The target is an anti-sigma factor antagonist from Actinosynnema.

Target sequence: MTTGAEDRTPPVDVETDSVDGVVVVKVDGEVDMAGHDLIAGAFGAAIARKSSGVVLDLRGVTFFGSMGVDTVIGAIKASERSGVALALATEQRVVLRALRMTDLEAKVAVFPTLFEAMASVAARR

Starting antibody Fv, numbered sequentially along each chain: VH: EVQLVESGAEVKKPGASVKVSCKASGYTYKYNIITWVRQAPGQGLEWMGWILSGIGRANYAQRLQGRVTMTTDTSTSTAYMELRSLRSDDTAVYYCARLQPVDKSSPYIYIDPWGQGTLVTVSS VL: DIQMTQSPSSLSASVGDRVTITCRASQSIGNNLNWYQQKPGKAPKLLISAASTLQSGVPSRFSGSGSGTDFTLTISSLQPDDFATYYCQQSSISTTTFGQGTKLEIK

Folding the sequences together gives this model.
């Protein structure tokens, strides 16, 4: 097993948008420390804006290791402390396997599409 | 292939309530969004709201707030819409339908498939 | 709330005609617009999603265009099966709004 040239980490890309009071945090690539900090910042901003909820859109994630898990744990804790709802959007096997192995599937709702995740955290009417 | 089958037509008096059922078949996912749309005779389509099954979160049209309740029973794959304090202008065909995302990344949806519609007649 | 206004409310046309139906949103909705066809006694049928994406099984004579606030459904050569009422629709997690409909009748 060799990881020399193949061990380079592609840049994480985090884009944030707000739709109908729901903050959507789209993540592409590998969640590293910079990605963790960007996602945590986006959640903090959502709390400050009194958003109804946050969706972490992980469908573009290519690798999801311990930093990805730590990022989700941090988001769950922020959600619990603030009352801002949290959902994940993903069908990526690497994400789903990691969440199952760490028992996080019971602590956060996971949906295959963005709209379903957004609907789950939208303000009640 | 997903199919939605609604309960039969109903005749009600003003002030009563009606509960229309919508049974889904050919569908196994825990989460599904069912919307309700009604159409008065000779009129256009009026959205009533939607419900996310499994979680039970609902979102209602503002004009119907306080009069409508949407629920689901995941064990029977059935959605329900109850409309209370009926008036004669609630006479309509009530459709259930499935919301589907335009694509997996889109925050936008379309409606497909539709149930066959349930006529509710409210008369004195 | 976003208002959707269709034009015309009704029209008469002959087989073979080119027919254009418009839909205007009260504020920008990007490409978040769908078109439905409804025949008497039947549920609506989806024709076009995302302003211009033709649904499977819908004849190629149907097309959609537009973005922002102004949208168009075009039938390039009208067929007998096309006499129906047509609705535009936008939708979000907060609300869903249909246009008032356009009834297309045979001349």
């Amino acid at each position: 097993m060799t990881t020399g040239a193949e061990d380079r980490t592609p840049p994480v890309d985090v884009e944030t948008d707000s739709v109908d009071g729901v903050v959507v945090v789209k993540v592409d690539g590998e969640v590293d420390m910079a990605g963790h900090d960007l996602i945590a910042g986006a959640f903090g901003a959502a709390i400050a804006r009194k958003s109804s909820g946050v969706v972490l859109d992980l469908r573009g994630v290519t690798f999801f290791g311990s930093m990805g898990v730590d990022t989700v744990i941090g988001a769950i804790k922020a959600s619990e402390r603030s009352g801002v709802a949290l959902a994940l959007a993903t069908e990526q096997r690497v994400v789903l396997r990691a969440l199952r192995m760490t028992d996080l599937e019971a602590k956060v709702a996971v949906f295959p599409t963005l709209f379903e995740a957004m609907a789950s955290v939208a303000a009640r009417r | 292939e997903v199919q939605l089958v609604e309960s039969g037509a109903e005749v009600k008096k003003p002030g009563a309530s009606v509960k229309v059922s919508c049974k889904a078949s050919g569908y196994t996912y825990k989460y599904n969004i069912i919307t309700w749309v009604r159409q008065a005779p000779g009129q256009g389509l009026e959205w009533m709201g939607w419900i996310l099954s499994g979680i039970g979160r609902a979102n209602y049209a503002q004009r119907l707030q306080g009069r409508v309740t949407m629920t689901t029973d995941t064990s029977t794959s059935t959605a329900y819409m109850e409309l209370r304090s009926l008036r004669s202008d609630d006479t309509a065909v009530y459709y259930c339908a499935r919301l589907q995302p335009v694509d997996k990344s889109s925050p936008y949806i379309y409606i497909d498939p539709w149930g066959q519609g349930t006529l509710v007649t409210v008369s004195s | 709330d976003i208002q959707m206004t269709q034009s015309p409310s009704s029209l008469s046309a002959s087989v073979g005609d080119r027919v254009t139906i418009t839909c205007r949103a009260s504020q920008s909705i990007g490409n978040n617009l769908n078109w439905y066809q409804q025949k008497p006694g039947k549920a609506p049928k989806l024709l076009i999603s995302a302003a211009s994406t033709l649904q499977s099984g819908v004849p190629s004579r149907f097309s959609g265009s537009g973005s922002g606030t102004d949208f168009t459904l075009t039938i390039s050569s009208l067929q007998p099966d096309d006499f129906a009422t047509y609705y535009c629709q936008q939708s979000s997690i907060s609300t869903t709004t249909f246009g008032q409909g356009t009834k297309l009748e045979i001349k």

Every structure and outcome here comes from computation, and none has been measured.

## Design 1

Q: Does L to V at VH position 52 hurt predicted binding?

A: Yes, badly. In CDR-H2, L52 rests against target F111 and S120, but with valine the complex cannot be modelled reliably. The shorter side chain may fail to reach that surface. The starting design remains the template.

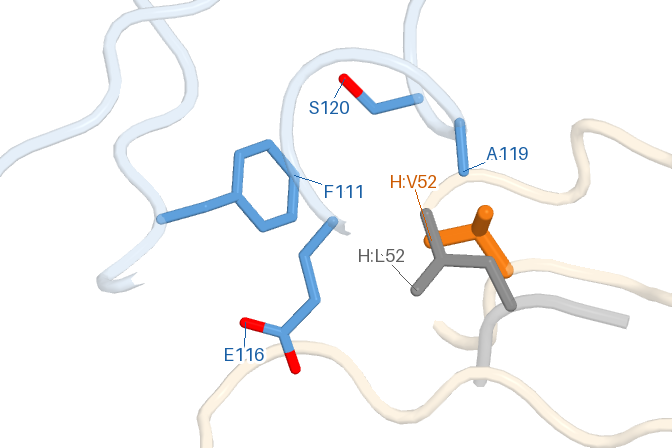
L to V at VH position 52 near target F111 and S120, with the old side chain gray, the new one orange and target residues blue. Dashes in these pictures mark polar contacts in a single prediction; the discussion ignores those that don't recur across predictions.

## Design 2

Q: If I to F at VH position 33 goes in, is the modelled complex more or less stable?

A: Much less stable, so isoleucine stays. I33, in CDR-H1, lies against target F115 and E116. The variant yields no trustworthy binding arrangement, perhaps because a rigid ring needs more room.

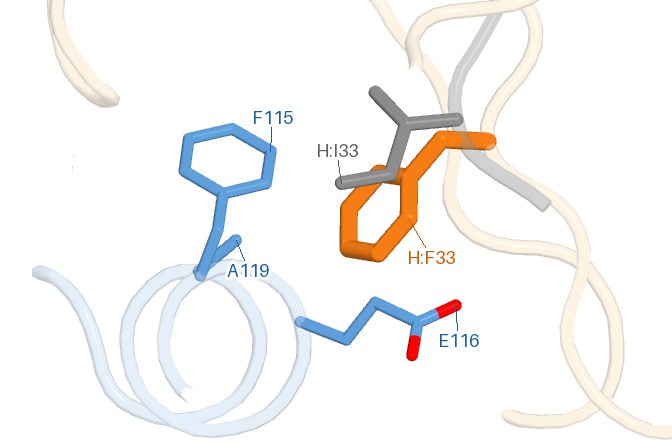
I to F at VH position 33, with target F115, E116 and A119.

## Design 3

Q: With S to G at VH position 105, does the binder retain less predicted affinity than the template?

A: No, it holds more, and this becomes the template. The CDR-H3 serine hydrogen-bonds to target R59, whereas glycine only grazes R59 and L114. VH K104 also loses its backbone hydrogen bond to R59, and VL I93 trades target A119 for A122. Glycine's flexibility may let the loop settle in a way that outweighs the lost bonds.

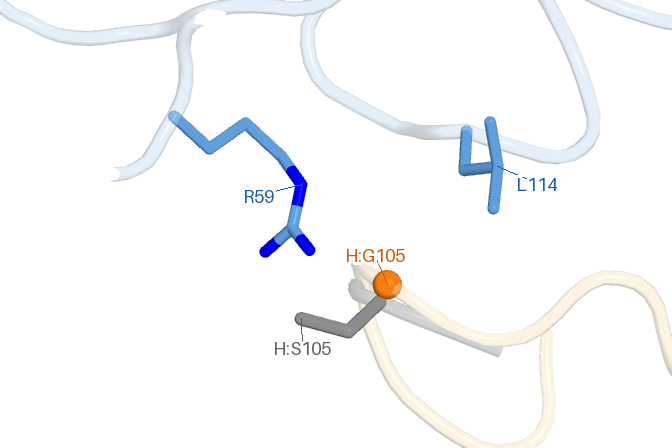
S to G at VH position 105, with target R59 and L114.

## Design 4

Q: Suppose we introduce L to F at VH position 52. What happens to binding?

A: Predicted binding increases, and the swap joins the template. Phenylalanine keeps leucine's contacts with target F111 and S120 and adds E116 and A119, while VH I33 gives up E116. Alongside the valine result, this suggests that the site rewards a larger hydrophobic side chain.

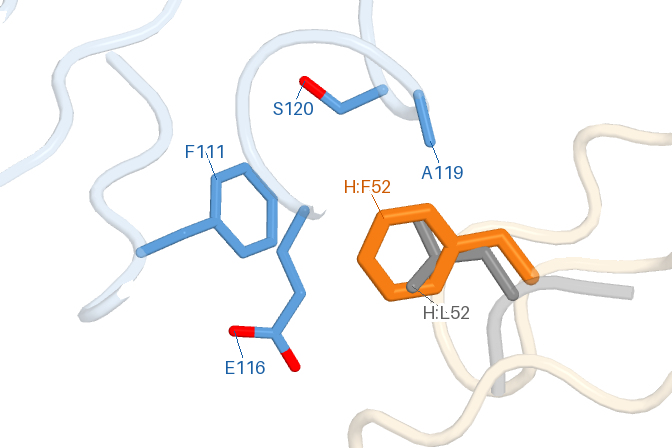
L to F at VH position 52, with target F111, E116, A119 and S120.

## Design 5

Q: If we swap N to D at VH position 59 and P to Y at VH position 101, does the binder hold on any differently?

A: Yes, its predicted hold is far weaker, and neither swap is kept. In the template, N59 of CDR-H2 meets target R125, and P101 of CDR-H3 meets T113. The variant has no dependable modelled position. Replacing proline could reshape the loop, but the new negative charge could also be responsible.

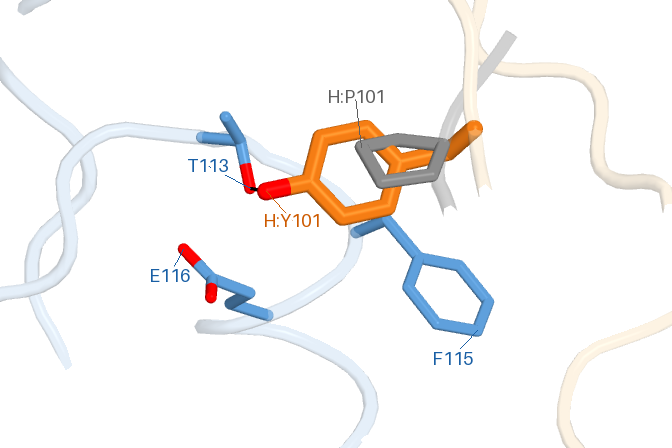
P to Y at VH position 101, with target T113, F115 and E116.

## Design 6

Q: Does Y to H at VH position 31 hurt predicted binding?

A: No, it is essentially unchanged, and the template stands. Both CDR-H1 rings lie against target F111, so the smaller one seems sufficient. VH N59 and Q65 lose their contacts with target R125 at no evident cost.

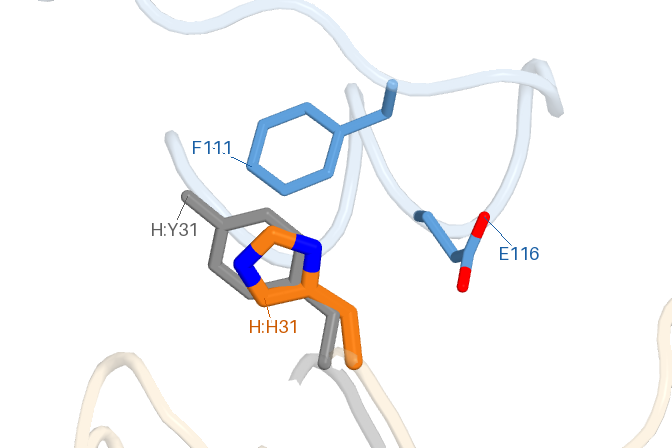
Y to H at VH position 31, with target F111 and E116.

## Design 7

Q: With I to L at VH position 55 and L to F at VH position 99, is the complex more or less stable?

A: About equally stable in the prediction, so neither is adopted. Position 55 in CDR-H2 still meets target F111 and S120, and position 99 in CDR-H3 still meets F115, though VL I93 loses target D20. Both swaps preserve hydrophobic character without finding new partners.

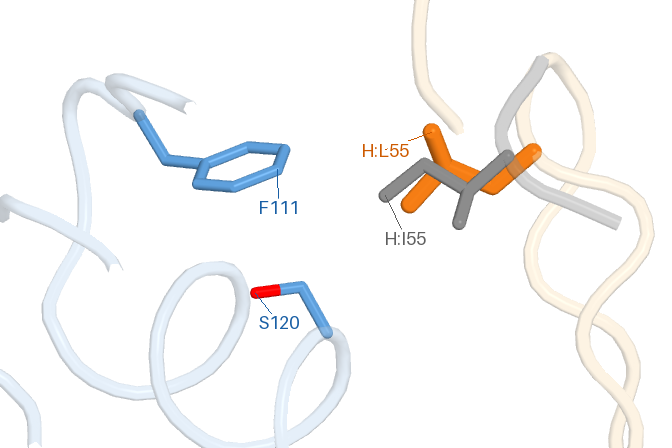
I to L at VH position 55, with target F111 and S120.

## Design 8

Q: Does the variant with S to Y at VL position 92 retain less predicted affinity?

A: Yes, it retains less, so serine stays. In CDR-L3, S92 hydrogen-bonds to target D20, while tyrosine merely leans against it. A short hydroxyl side chain probably suits that carboxylate better than a bulky ring.

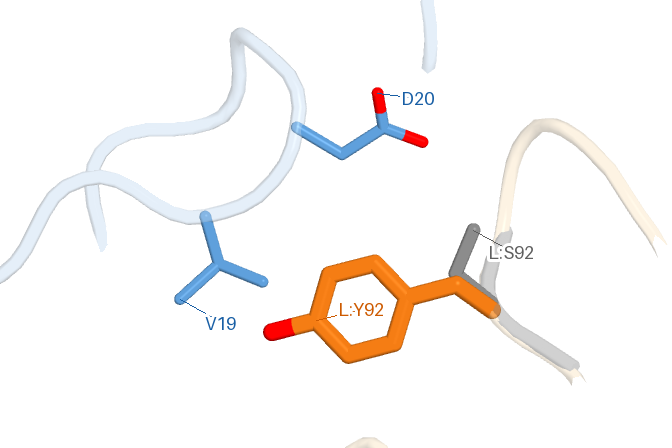
S to Y at VL position 92, with target V19 and D20.

## Design 9

Q: What happens to binding if we introduce I to P at VH position 55 and I to F at VL position 93?

A: Predicted binding decreases, and both are set aside. Proline preserves the contacts with target F111 and S120. In CDR-L3, phenylalanine keeps target M118 and A122 and gains A119, but loses D20, V22 and F115. That suggests a poorer fit for the ring, although proline's backbone constraint may also contribute.

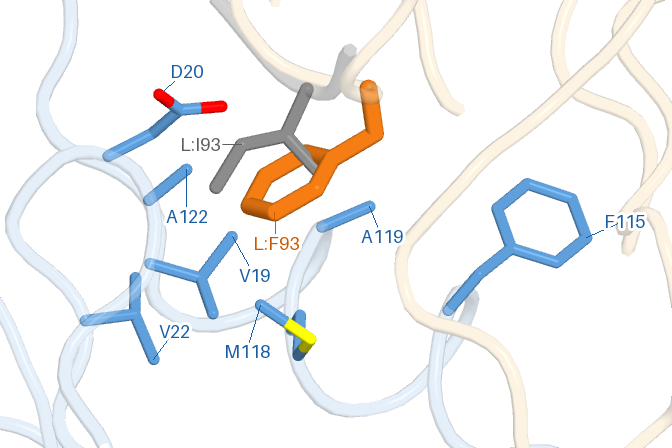
I to F at VL position 93, with target D20, V22, F115, M118, A119 and A122.

## Design 10

Q: If we swap N to L at VH position 32 and I to A at VH position 109, does the binder hold on any differently?

A: Yes, it is predicted to hold on better, and both enter the template. Position 32 in CDR-H1 makes no consistent target contact either way. In CDR-H3, alanine meets target F115 as isoleucine does. VH P101 now reaches F115 too, VH S106 forms a backbone-to-backbone hydrogen bond with it, and VH R57 gains target V121. Less bulk may let the loop draw closer, but neither swap is tested alone.

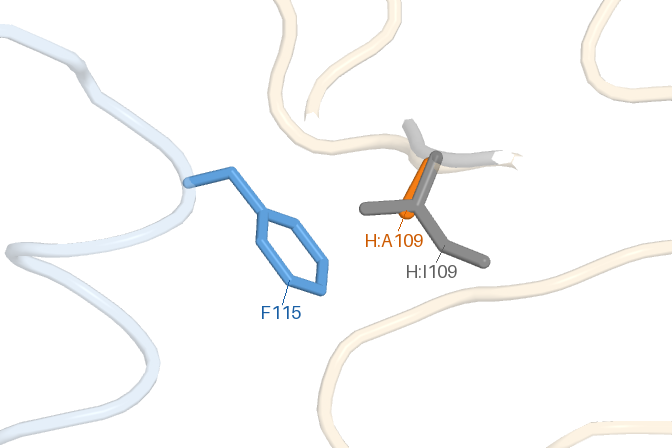
I to A at VH position 109, with target F115.

## Design 11

Q: Does R to P at VH position 57 hurt predicted binding?

A: No, it stays much the same, and arginine remains. R57, in CDR-H2, hydrogen-bonds to the backbone of target S120 and A122 and rests on S120 and V121. Proline only rests on S120, and VH Q65 stops lying against target R125. The contacts do not explain why these losses cost so little.

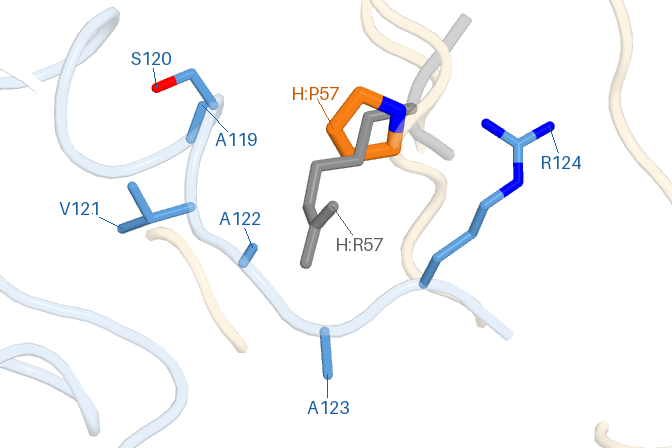
R to P at VH position 57, with target S120, V121 and A122.

## Design 12

Q: If Y to F at VH position 108 goes in, is the modelled complex more or less stable?

A: About equally stable, leaving the template unchanged. Either CDR-H3 ring only brushes target F115, so the hydroxyl appears to add little.

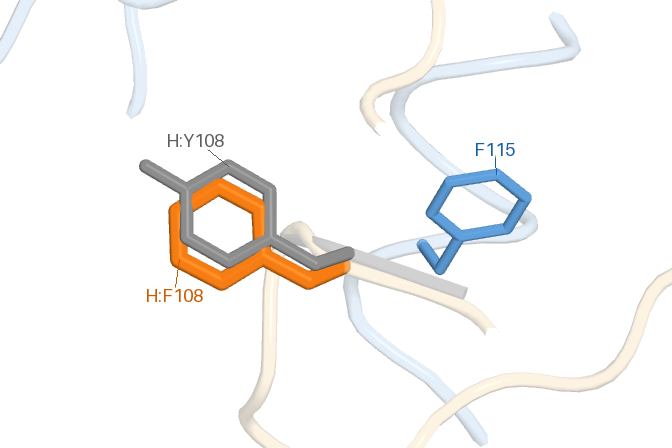
Y to F at VH position 108, with target F115.

## Design 13

Q: With N to S at VH position 59, does the binder retain less predicted affinity?

A: No, it retains about the same, and the swap is not kept. Both small polar residues just skim target R125. VH W50 gains a contact with target A122 without apparent benefit.

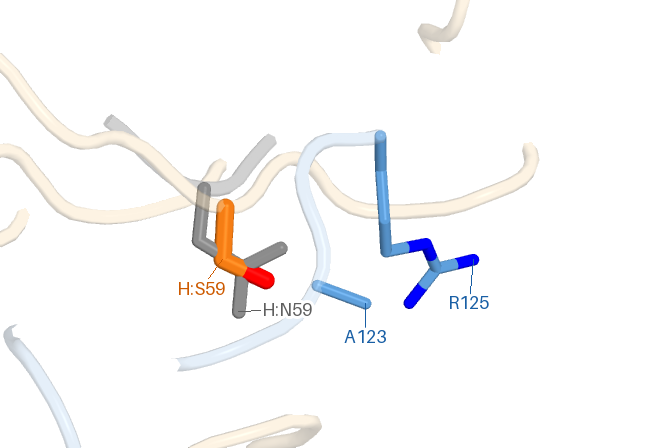
N to S at VH position 59, with target A123 and R125.

## Design 14

Q: Suppose we introduce S to N at VL position 94. What happens to binding?

A: Predicted binding stays put, as does the template. The CDR-L3 serine hydrogen-bonds to target D20 and nestles against it. Asparagine bonds to the D20 backbone instead, which seems an adequate substitute, even as VH R57 loses target V121.

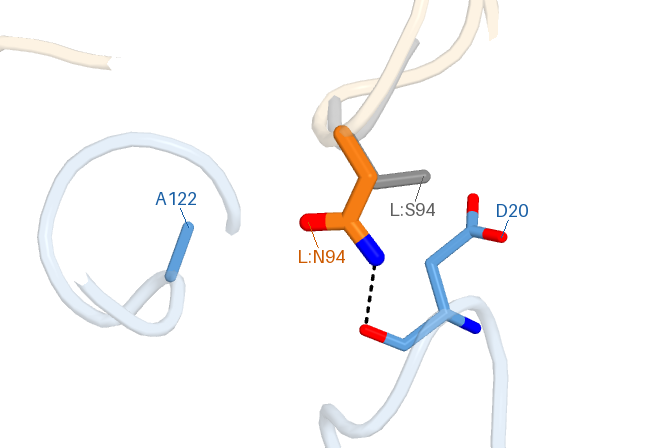
S to N at VL position 94, with target D20 and A122.

## Design 15

Q: If we swap G to I at VH position 105, does the binder hold on any differently?

A: Yes, its predicted hold weakens, so glycine stays. Isoleucine presses against target R59, which glycine hardly reaches. VH W50 gains target A122 and VH P101 gains E116, but the backbone bond between VH S106 and target F115 disappears. Since glycine also outperforms serine, the loop may sit best with no side chain here.

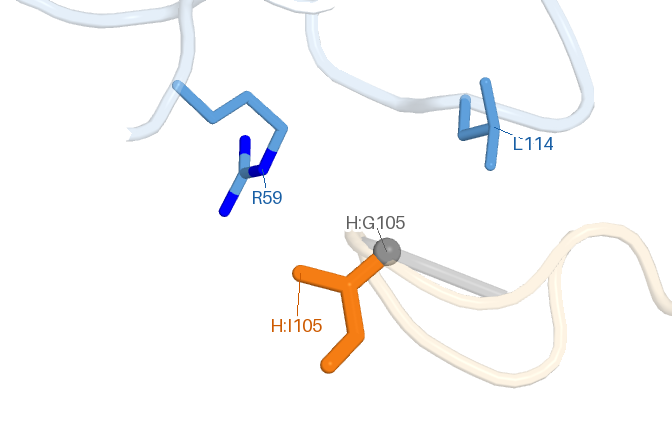
G to I at VH position 105, with target R59 and L114.

## What the predictions favor

Design 10 is the best overall, with far better predicted binding than the start. Its swaps are all in VH: N to L at position 32, L to F at position 52, S to G at position 105 and I to A at position 109.

Its sequence: VH: EVQLVESGAEVKKPGASVKVSCKASGYTYKYLIITWVRQAPGQGLEWMGWIFSGIGRANYAQRLQGRVTMTTDTSTSTAYMELRSLRSDDTAVYYCARLQPVDKGSPYAYIDPWGQGTLVTVSS VL: DIQMTQSPSSLSASVGDRVTITCRASQSIGNNLNWYQQKPGKAPKLLISAASTLQSGVPSRFSGSGSGTDFTLTISSLQPDDFATYYCQQSSISTTTFGQGTKLEIK

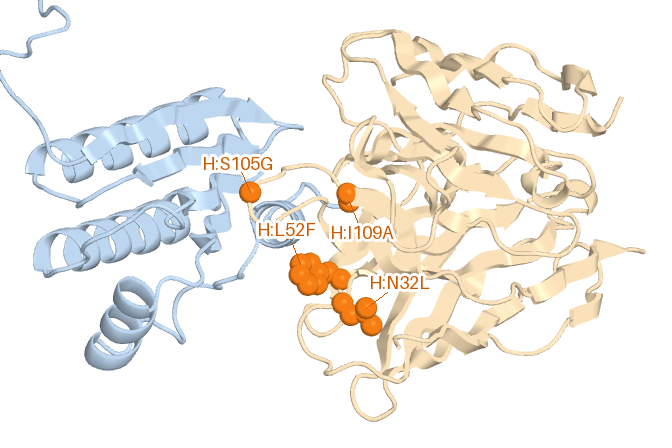
The whole final complex, with the target pale blue, the binder pale orange and side chains that differ from the start as orange spheres.

The predictions favor hydrophobic cover over the target's helix from L114 to V121 and nearby F111. VH F52 supplies a broad ring, flanked by Y31, W50 and I55. VH I33, L99, P101 and A109 surround target F115, together with VL I93.

Polar contacts border this patch. VH K104 forms a salt bridge with target E91, and the backbones of VH K104 and S106 bond to target L114 and F115. Target D20 suits small hydrogen-bonding side chains at VL 92 and 94. Glycine is preferred at VH 105, while VH 31, 57 and 108 tolerate the swaps tried.

The models argue against shrinking VH 52 to valine, putting a bulky ring at VH 33 or VL 92, or adding a side chain at VH 105. The combinations of VH D59 with VH Y101, and VH P55 with VL F93, are also disfavored, though the share of each swap is unknown.